The target is the ribosomal processing cysteine protease Prp from Spirochaetota.

Target sequence: MVKIAVVLDGNGCLSRMNLSGHAGYALKGADPACAAVTLLARTTARLVSSRTGWTVDGAALKPGNLSLVIIQRPGDTDEWLRGVTDTLMLALADIDEEFPGAITVSLEEIDNGS

Starting binder sequence: SSMRPYIKLMRAMLKQEPDKPTLESLKRVVERFMDRAEKRGEDGSEIYKAFAKILEEVEKRLEEA

In silico complex, binder last:
């Protein structure tokens, strides 16, 4: 079972993302939902991390684990990041619809007082 | 700028019978989206009504927990 937690900033844009679970480095590809979420999370992390002027912390430390933190980004990048976030939200919902109960999603909003 | 992807995901989350901390986090997210819509004068929209229904369900479950 794969768990994905998404944290949105005050404008509804992706701020943090964590993928974790026991999809099992010992259990290959038996769970297509897990494969889909893993690809989605990895691609999202790669896309965000490739942006010039962004400070991003990300790690795929072990099989089935990925973390992403957007620490700092240039001003007025909300529109672009909103598009990435929309894609992430829709893709997660579509995966759940196709494979009900195969993934667990949590959604949070960061409140840093800024 | 559509909020439909967020609404679709939030509905999917509710079908999974989330635990109390997850419901509390979702409540805050929905409230923030509704607050922004209110400031833009969009509190009569279909999207706002969808968020309001989600919030009502979340609050109901939190009262039962």
């Amino acid at each position: 079972m794969v768990k994905i937690a998404v944290v949105l900033d005050g404008n509804g844009c992706l701020s943090r993302m964590n993928l974790s679970g026991h999809a099992g480095y010992a259990l290959k590809g038996a769970d297509p939902a897990c494969a889909a979420v893993t690809l989605l999370a990895r691609t999202t992390a790669r896309l965000v991390s490739s942006r010039t002027g962004w400070t991003v912390d990300g790690a795929a430390l072990k099989p089935g684990n990925l973390s992403l933190v957007i620490i700092q980004r240039p001003g007025d990048t909300d529109e672009w990041l909103r598009g990435v976030t929309d894609t992430l939200m829709l893709a997660l919902a579509d995966i759940d619809e196709e494979f009900p109960g195969a993934i667990t999603v949590s959604l949070e909003e960061i409140d840093n007082g800024s | 700028s559509s909020m439909r992807p967020y609404i679709k995901l939030m509905r999917a989350m509710l079908k999974q019978e989330p635990d109390k901390p997850t419901l509390e986090s979702l409540k805050r997210v929905v409230e923030r989206f509704m607050d922004r819509a209110e400031k833009r004068g969009e509190d009569g929209s279909e999207i706002y009504k969808a968020f309001a229904k989600i919030l009502e369900e979340v609050e109901k479950r939190l009262e039962e927990a």

All structures and outcomes described here are computed by a prediction model rather than measured, and real binding may differ.

## Design 1: position 32

Changing the binder's Arg32 to Leu sharply reduces predicted binding. The arginine, on helix 2, lies against the target's Glu109 and forms a salt bridge with it. Leucine offers that carboxylate no polar partner, which may explain why the model cannot place this binder with confidence.

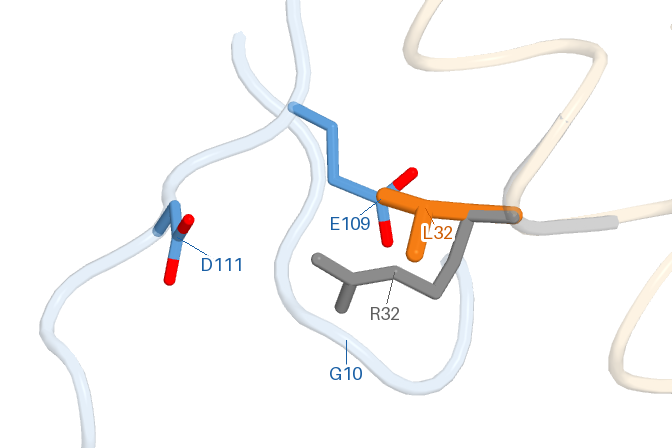
Arg32 to Leu, overlaid on the reference pose near Gly10, Glu109 and Asp111, with the old side chain gray, the new one orange and target residues blue. Dashes in these pictures mark polar contacts in a single prediction; only those that persist from model to model count as bonds in the text.

## Design 2: positions 25, 32 and 33

With Ser25 to Thr, Arg32 to Lys and Phe33 to Asn, predicted affinity falls steeply. No reliable pose emerges. In the reference, these helix 2 residues meet the target at Glu108, at Glu109, and at Leu8 and Gly12, respectively. Losing the phenylalanine's hydrophobic contact is a plausible cost, though the substitutions cannot be separated.

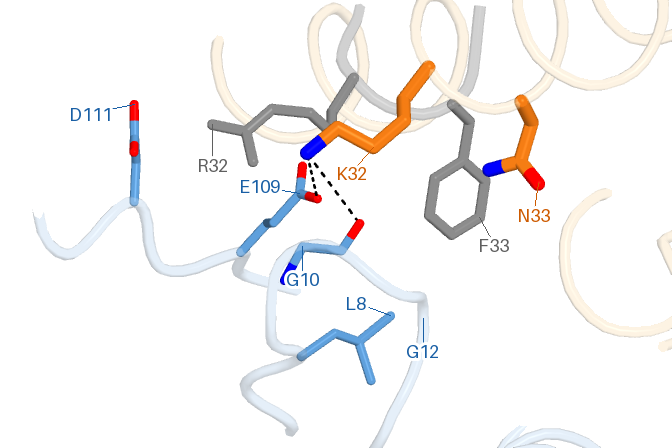
Arg32 to Lys and Phe33 to Asn, with the target's Leu8, Gly12 and Glu109.

## Design 3: positions 13, 26 and 28

Met13 to Gln, Leu26 to Gln and Arg28 to Trp together greatly reduce predicted binding. Met13, on helix 1, covers the target strand from Val105 to Leu107, whereas Leu26 and Arg28 only graze Leu107 and Glu109. Polar glutamines may suit this nonpolar surface poorly, but the binder's placement is too uncertain to tell.

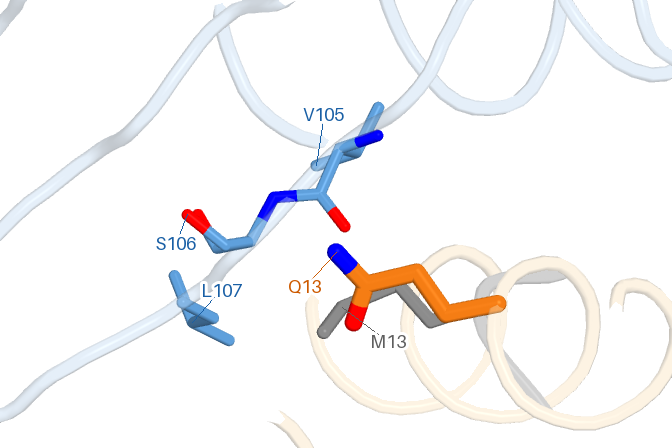
Met13 to Gln, overlaid on the reference pose beside the target's Val105, Ser106 and Leu107.

## Design 4: position 22

Substituting Thr22 to Ile increases predicted affinity. Both side chains rest on the target's Ser106 from helix 2, and isoleucine probably offers more surface for packing. Elsewhere, the binder's Ser25 gains a hydrogen bond to the Leu107 backbone, Lys8 reaches Leu90, and Gln16 settles against Asp96. This design becomes the reference.

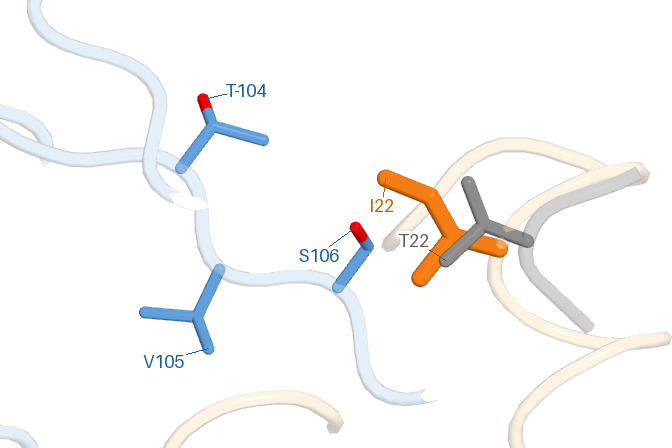
Thr22 to Ile beside the target's Thr104, Val105 and Ser106.

## Design 5: positions 6, 22 and 36

Predicted binding is reduced by Tyr6 to Gln, Ile22 to Arg and Arg36 to Gln. Tyr6, on helix 1, fits among the target's Leu8, Arg82, Thr85 and Met89 and hydrogen-bonds to Arg82 and the Gly12 backbone. Glutamine keeps only Met89, adding a bond to Asp86. Gln36 still bonds to the Gly10 backbone but lacks the salt bridge to Glu109. Arg22 makes new hydrogen bonds to Ser106 and the Val105 backbone, evidently too little to offset the losses.

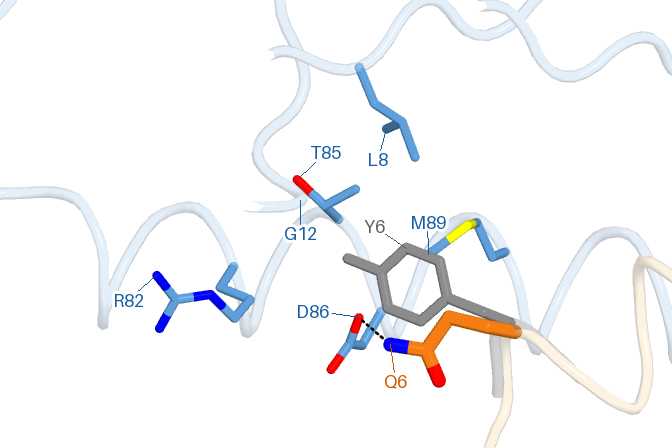
Tyr6 to Gln among the target's Leu8, Gly12, Arg82, Asp86 and Met89.

## Design 6: positions 2, 16 and 32

Combining Ser2 to Arg, Gln16 to Val and Arg32 to Lys causes a large decrease in predicted affinity. Ser2 sits at the margin, near the target's Arg82 and Asp86. Gln16, on helix 1, contacts Asp96 and hydrogen-bonds to the Gly101 backbone, a bond valine's side chain cannot make. Lysine may also reach Glu109 less well than arginine. With no dependable pose, the cause remains open.

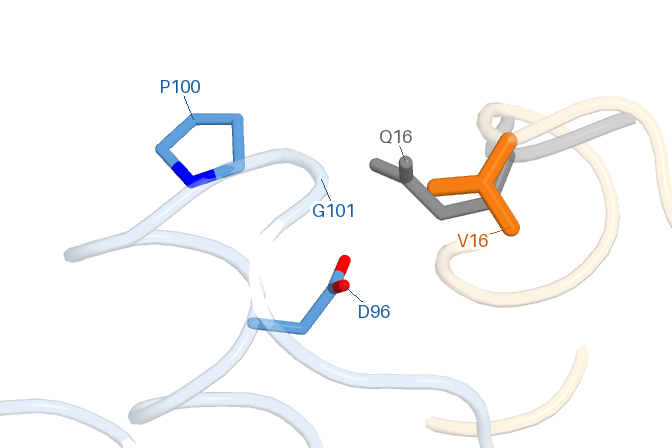
Gln16 to Val, overlaid on the reference pose near the target's Asp96, Pro100 and Gly101.

## Design 7: positions 6, 16 and 32

Tyr6 to Gln, Gln16 to Arg and Arg32 to His leave predicted binding much reduced. Arg16 forms a salt bridge with the target's Asp96, and His32 hydrogen-bonds to Glu109 and the Gly10 backbone. However, Gln6 touches only Met89, and the binder's Ile22 and Ser25 lose their hold on the strand. Again, new polar contacts do not appear to repay lost packing.

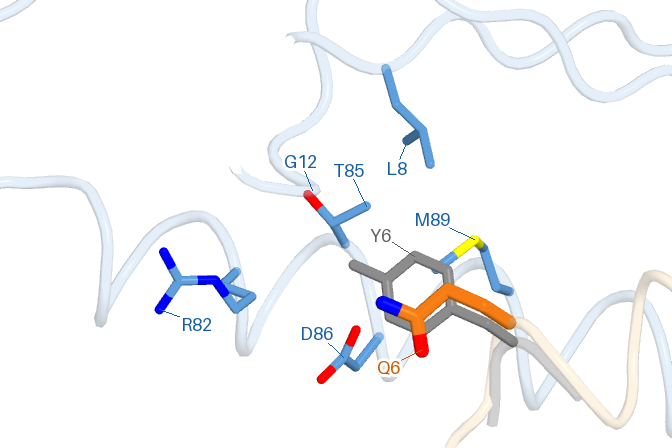
Tyr6 to Gln, with the target's Leu8, Arg82, Thr85 and Met89.

## Design 8: positions 9 and 36

Predicted affinity drops heavily with Leu9 to Gly and Arg36 to Glu. The modelled pose becomes unreliable, and either substitution could be responsible. Leu9 fills a hydrophobic patch made of the target's Met89, Leu92, Ala93, Val105 and Leu107; glycine would leave it empty and could loosen helix 1. Glu36 would put a negative charge beside Glu109, formerly its salt-bridge partner.

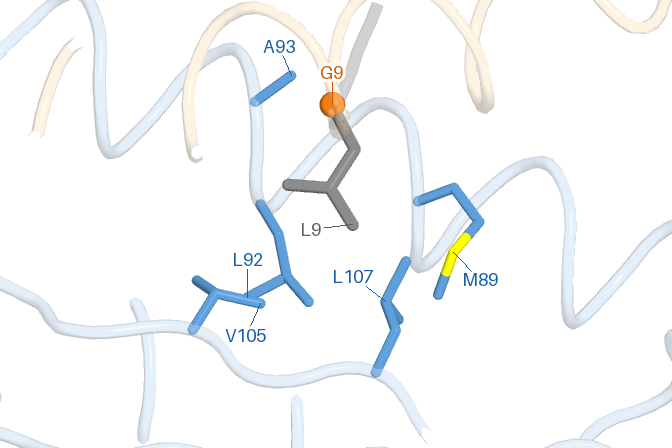
Leu9 to Gly, overlaid on the reference pose among the target's Met89, Leu92, Ala93, Val105 and Leu107.

## Design 9: positions 6 and 9

The pair Tyr6 to Arg and Leu9 to Tyr decreases predicted affinity. Arg6 keeps the bond to the target's Gly12 backbone and pairs with Asp86, but gives up Leu8 and Arg82. Tyr9 retains most of the hydrophobic patch, reaches Val6 and bonds to the Ser106 backbone. Its bulk may shift the helices, since the binder's Lys8 leaves Leu90 and Phe33 leaves Gly12.

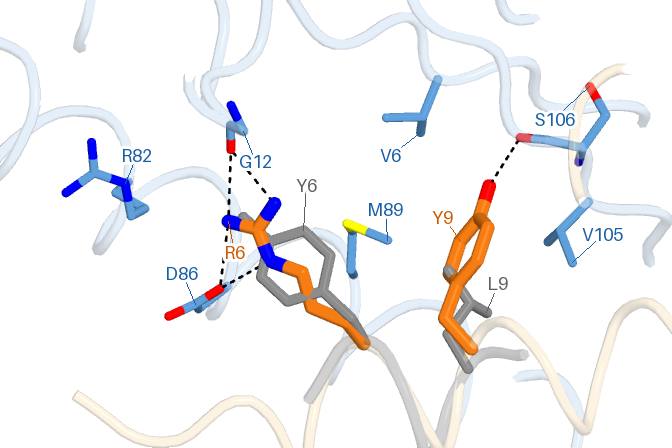
Leu9 to Tyr and Tyr6 to Arg, with the target's Val6, Gly12, Asp86, Met89 and Ser106.

## Design 10: positions 13 and 36

Predicted binding is severely reduced by Met13 to Arg together with Arg36 to Ser. The first brings a charge to the target's Val105 and Leu107. The second leaves a side chain probably too short to reach Glu109 or the Gly10 backbone. Both seem costly, and the model finds no convincing arrangement.

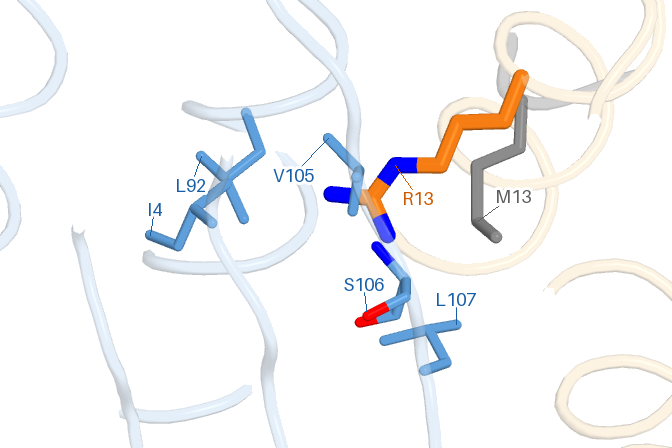
Met13 to Arg, overlaid on the reference pose near the target's Leu92, Val105, Ser106 and Leu107.

## Design 11: position 20

On its own, Lys20 to Glu greatly decreases predicted affinity. Neither side chain makes a lasting contact with the target, so local contacts do not explain the result. Farther away, the binder's Tyr6 trades Leu8 and the Gly12 backbone for Asp86. Added negative charge might be unfavorable against this acidic face, but that is conjecture.

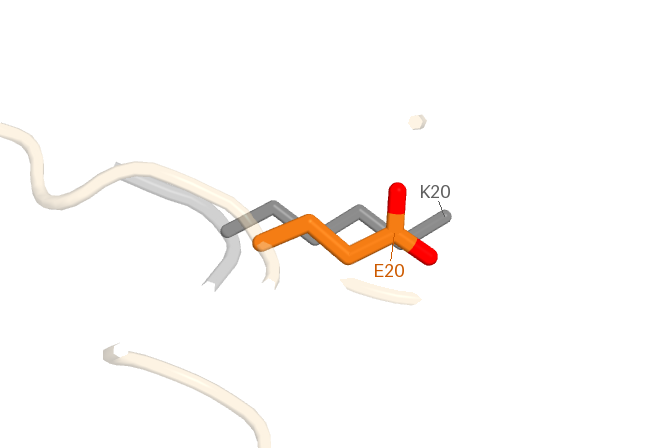
Lys20 to Glu, with no target residue close enough to be drawn.

## Design 12: positions 32 and 63

Arg32 to Asn with Glu63 to Ala improves predicted binding. Asn32 stays against the target's Glu109, replacing the salt bridge with a hydrogen bond, while the binder's Arg36 gains packing against Gly10. Position 63, on helix 3, lies outside the interface, although its substitution may contribute. Given the earlier result with leucine, position 32 seems to need polarity more than charge. Both substitutions enter the reference.

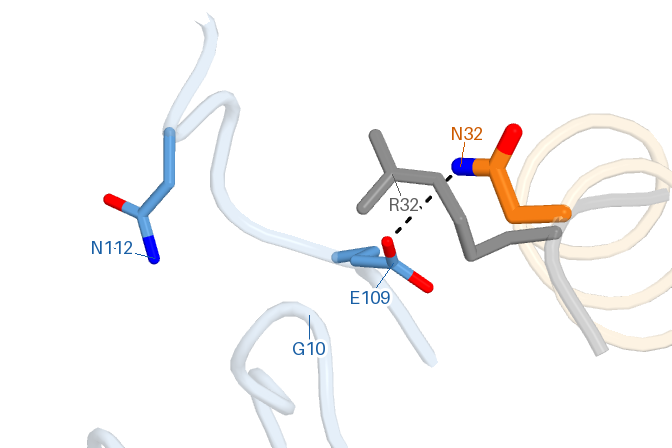
Arg32 to Asn near the target's Gly10, Glu109 and Asn112.

## Design 13: positions 3, 21 and 22

Met3 to Asn, Pro21 to Glu and Ile22 to Asp bring a steep decrease in predicted affinity. Asp22 scarcely reaches the target's Ser106, position 3 loses its faint contact with Arg82, and position 21 remains clear of the target. The binder's Tyr6 also loses its hydrogen bonds to Gly12 and Arg82. Poorer packing and extra negative charge could both play a part.

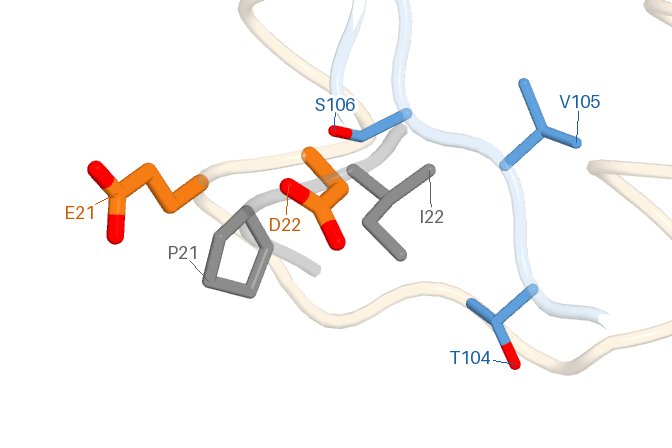
Ile22 to Asp and Pro21 to Glu beside the target's Thr104, Val105 and Ser106.

## Design 14: position 13

Met13 to Ile leaves predicted binding essentially unchanged. Isoleucine covers the same target residues, Val105 to Leu107, suggesting that either hydrophobic side chain serves. The binder's Gln16 gains a bond to the Val105 backbone without evident benefit, and the reference keeps methionine.

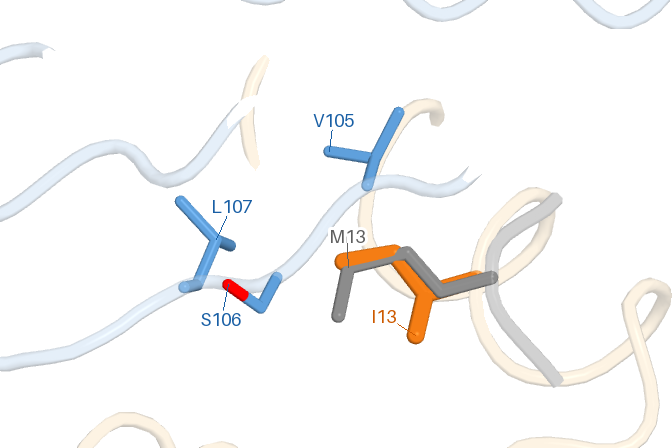
Met13 to Ile against the target's Val105, Ser106 and Leu107.

## Design 15: positions 1 and 26

With Ser1 to Met and Leu26 to Arg, predicted binding is strongly reduced. The original residues merely brush the target, Ser1 at Arg82 and Asp86 and Leu26 at Leu107, so lost contacts hardly account for the uncertain pose. Leu26 may help hold the binder's helices together, which would also fit the earlier design carrying glutamine there.

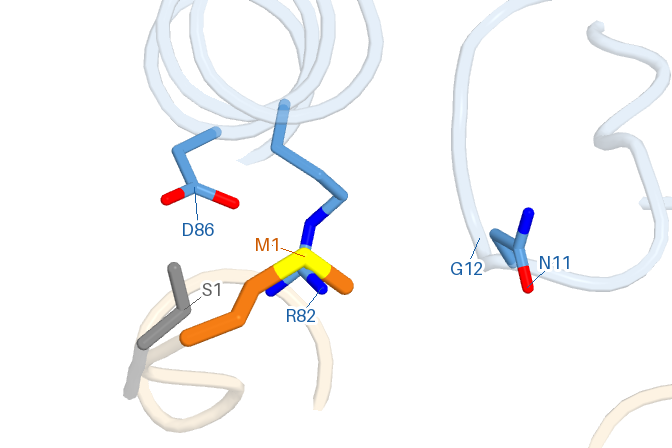
Ser1 to Met, overlaid on the reference pose near the target's Asn11, Gly12, Arg82 and Asp86.

## Design 16: positions 8, 13 and 47

Predicted affinity increases with Lys8 to Ile, Met13 to Ile and Ile47 to Ala. Lys8 touches the target's Ala93 and forms salt bridges with Asp94 and Glu97; isoleucine gives these up and lies against Leu90. Ile13 keeps its strand contacts, and position 47, on helix 3, has no steady target partner. The binder shifts a little: Tyr6 packs against Gly12 and Arg82 but leaves Thr85, the Ser2 backbone bonds to Arg82, and Leu9 leaves Leu92 and Ala93.

Because Ile13 alone was neutral, the gain probably involves Ile8, Ala47 or the combination. All three substitutions are carried into the reference.

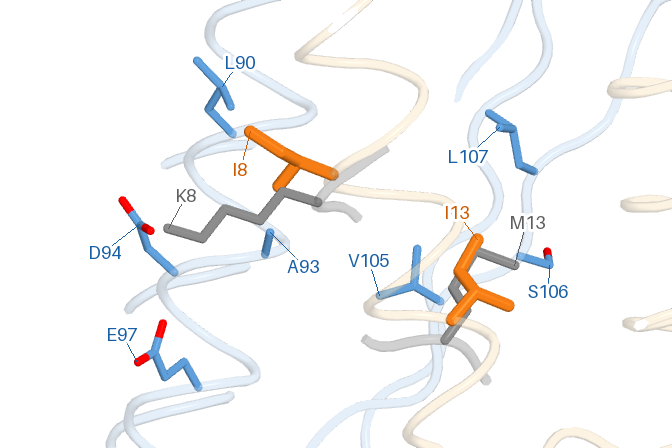
Met13 to Ile and Lys8 to Ile, with the target's Leu90, Asp94, Glu97, Val105 and Leu107.

## Design 17: position 29

Changing Val29 to Trp lowers predicted affinity drastically. Valine, on helix 2, sits snugly against the target's Leu107, Glu108 and Glu109. The much larger indole probably cannot fit without pushing the helix away, consistent with the lack of a well-defined pose.

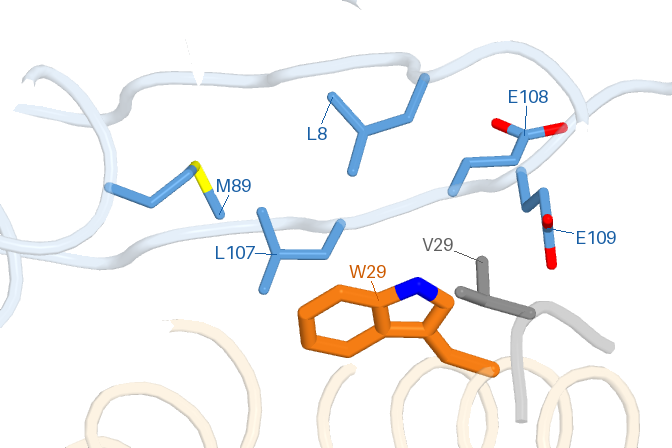
Val29 to Trp among the target's Leu8, Met89, Leu107, Glu108 and Glu109.

## Design 18: position 9

Leu9 to Asn produces a large reduction in predicted binding. In the reference, leucine lies between the target's Met89 and Val105, where a polar amide would likely be buried without partners. The model no longer docks the binder reliably. Together with the glycine and tyrosine designs, this points to a medium-sized hydrophobic side chain here.

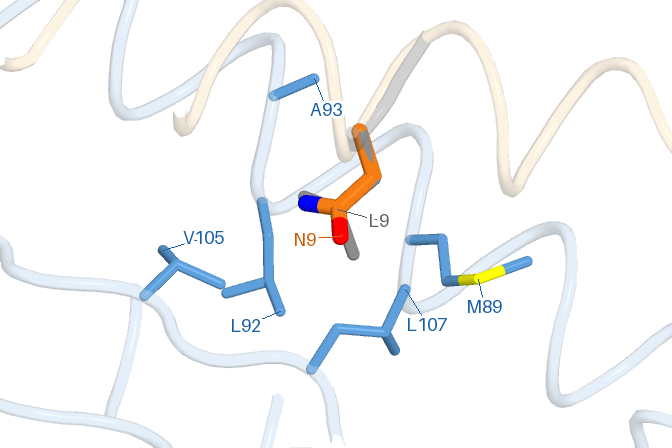
Leu9 to Asn, overlaid on the reference pose among the target's Met89, Leu92, Val105 and Leu107.

## Design 19: position 25

Predicted affinity decreases sharply with Ser25 to Phe. Serine hydrogen-bonds to the backbone of the target's Leu107. Phenylalanine removes the hydroxyl and probably crowds the strand, and no trustworthy pose results.

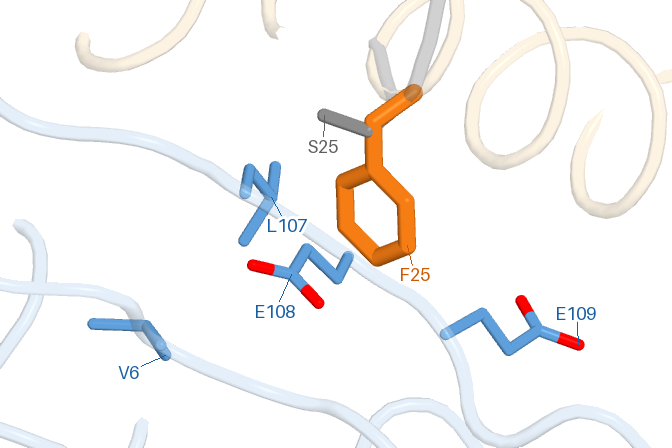
Ser25 to Phe, overlaid on the reference pose near the target's Val6, Leu107, Glu108 and Glu109.

## The best design and what the predictions favor

Design 16 is the best overall, with a confidently modelled interface and predicted binding greatly improved over the start. It carries Lys8 to Ile, Met13 to Ile, Thr22 to Ile, Arg32 to Asn, Ile47 to Ala and Glu63 to Ala.

Final sequence: SSMRPYIILMRAILKQEPDKPILESLKRVVENFMDRAEKRGEDGSEAYKAFAKILEEVEKRLAEA

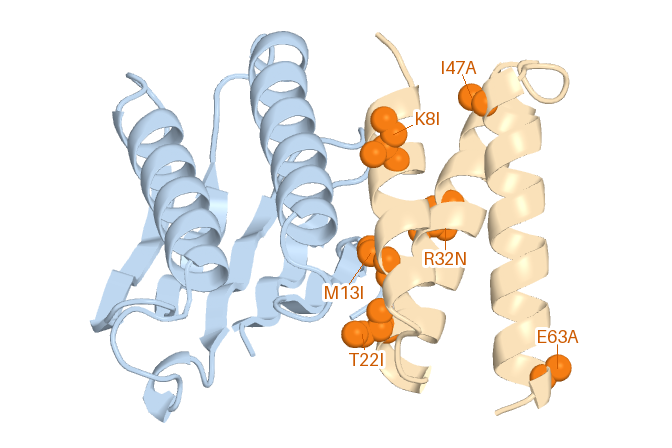
The whole final complex, with the target pale blue, the binder pale orange and side chains that differ from the start as orange spheres.

On helix 1, the predictions favor a largely hydrophobic face. Tyr6 supplies both packing and hydrogen bonds around the target's Leu8, Gly12, Arg82 and Met89. Leu9 sits between Met89 and Val105, and methionine or isoleucine at position 13 covers Val105 to Leu107. Position 8 accepts isoleucine against Leu90, while polar Gln16 bonds to Asp96 and the strand backbone.

On helix 2, they favor Ile22 against the target's Ser106, small Ser25 and Val29 close to the strand, and Phe33 against Leu8. A polar residue such as Asn32, along with Arg36, suits Glu109, and Arg36 also engages the Gly10 backbone.

The clearest things to avoid, each tested alone, are asparagine at position 9, glutamate at 20, bulky aromatics at 25 or 29, and leucine at 32. Combined substitutions also argue, less firmly, against replacing Tyr6, Leu26 or Arg36, or putting polar or charged side chains at 13 and 22. In these predictions, extra hydrogen bonds and salt bridges seldom make up for lost packing.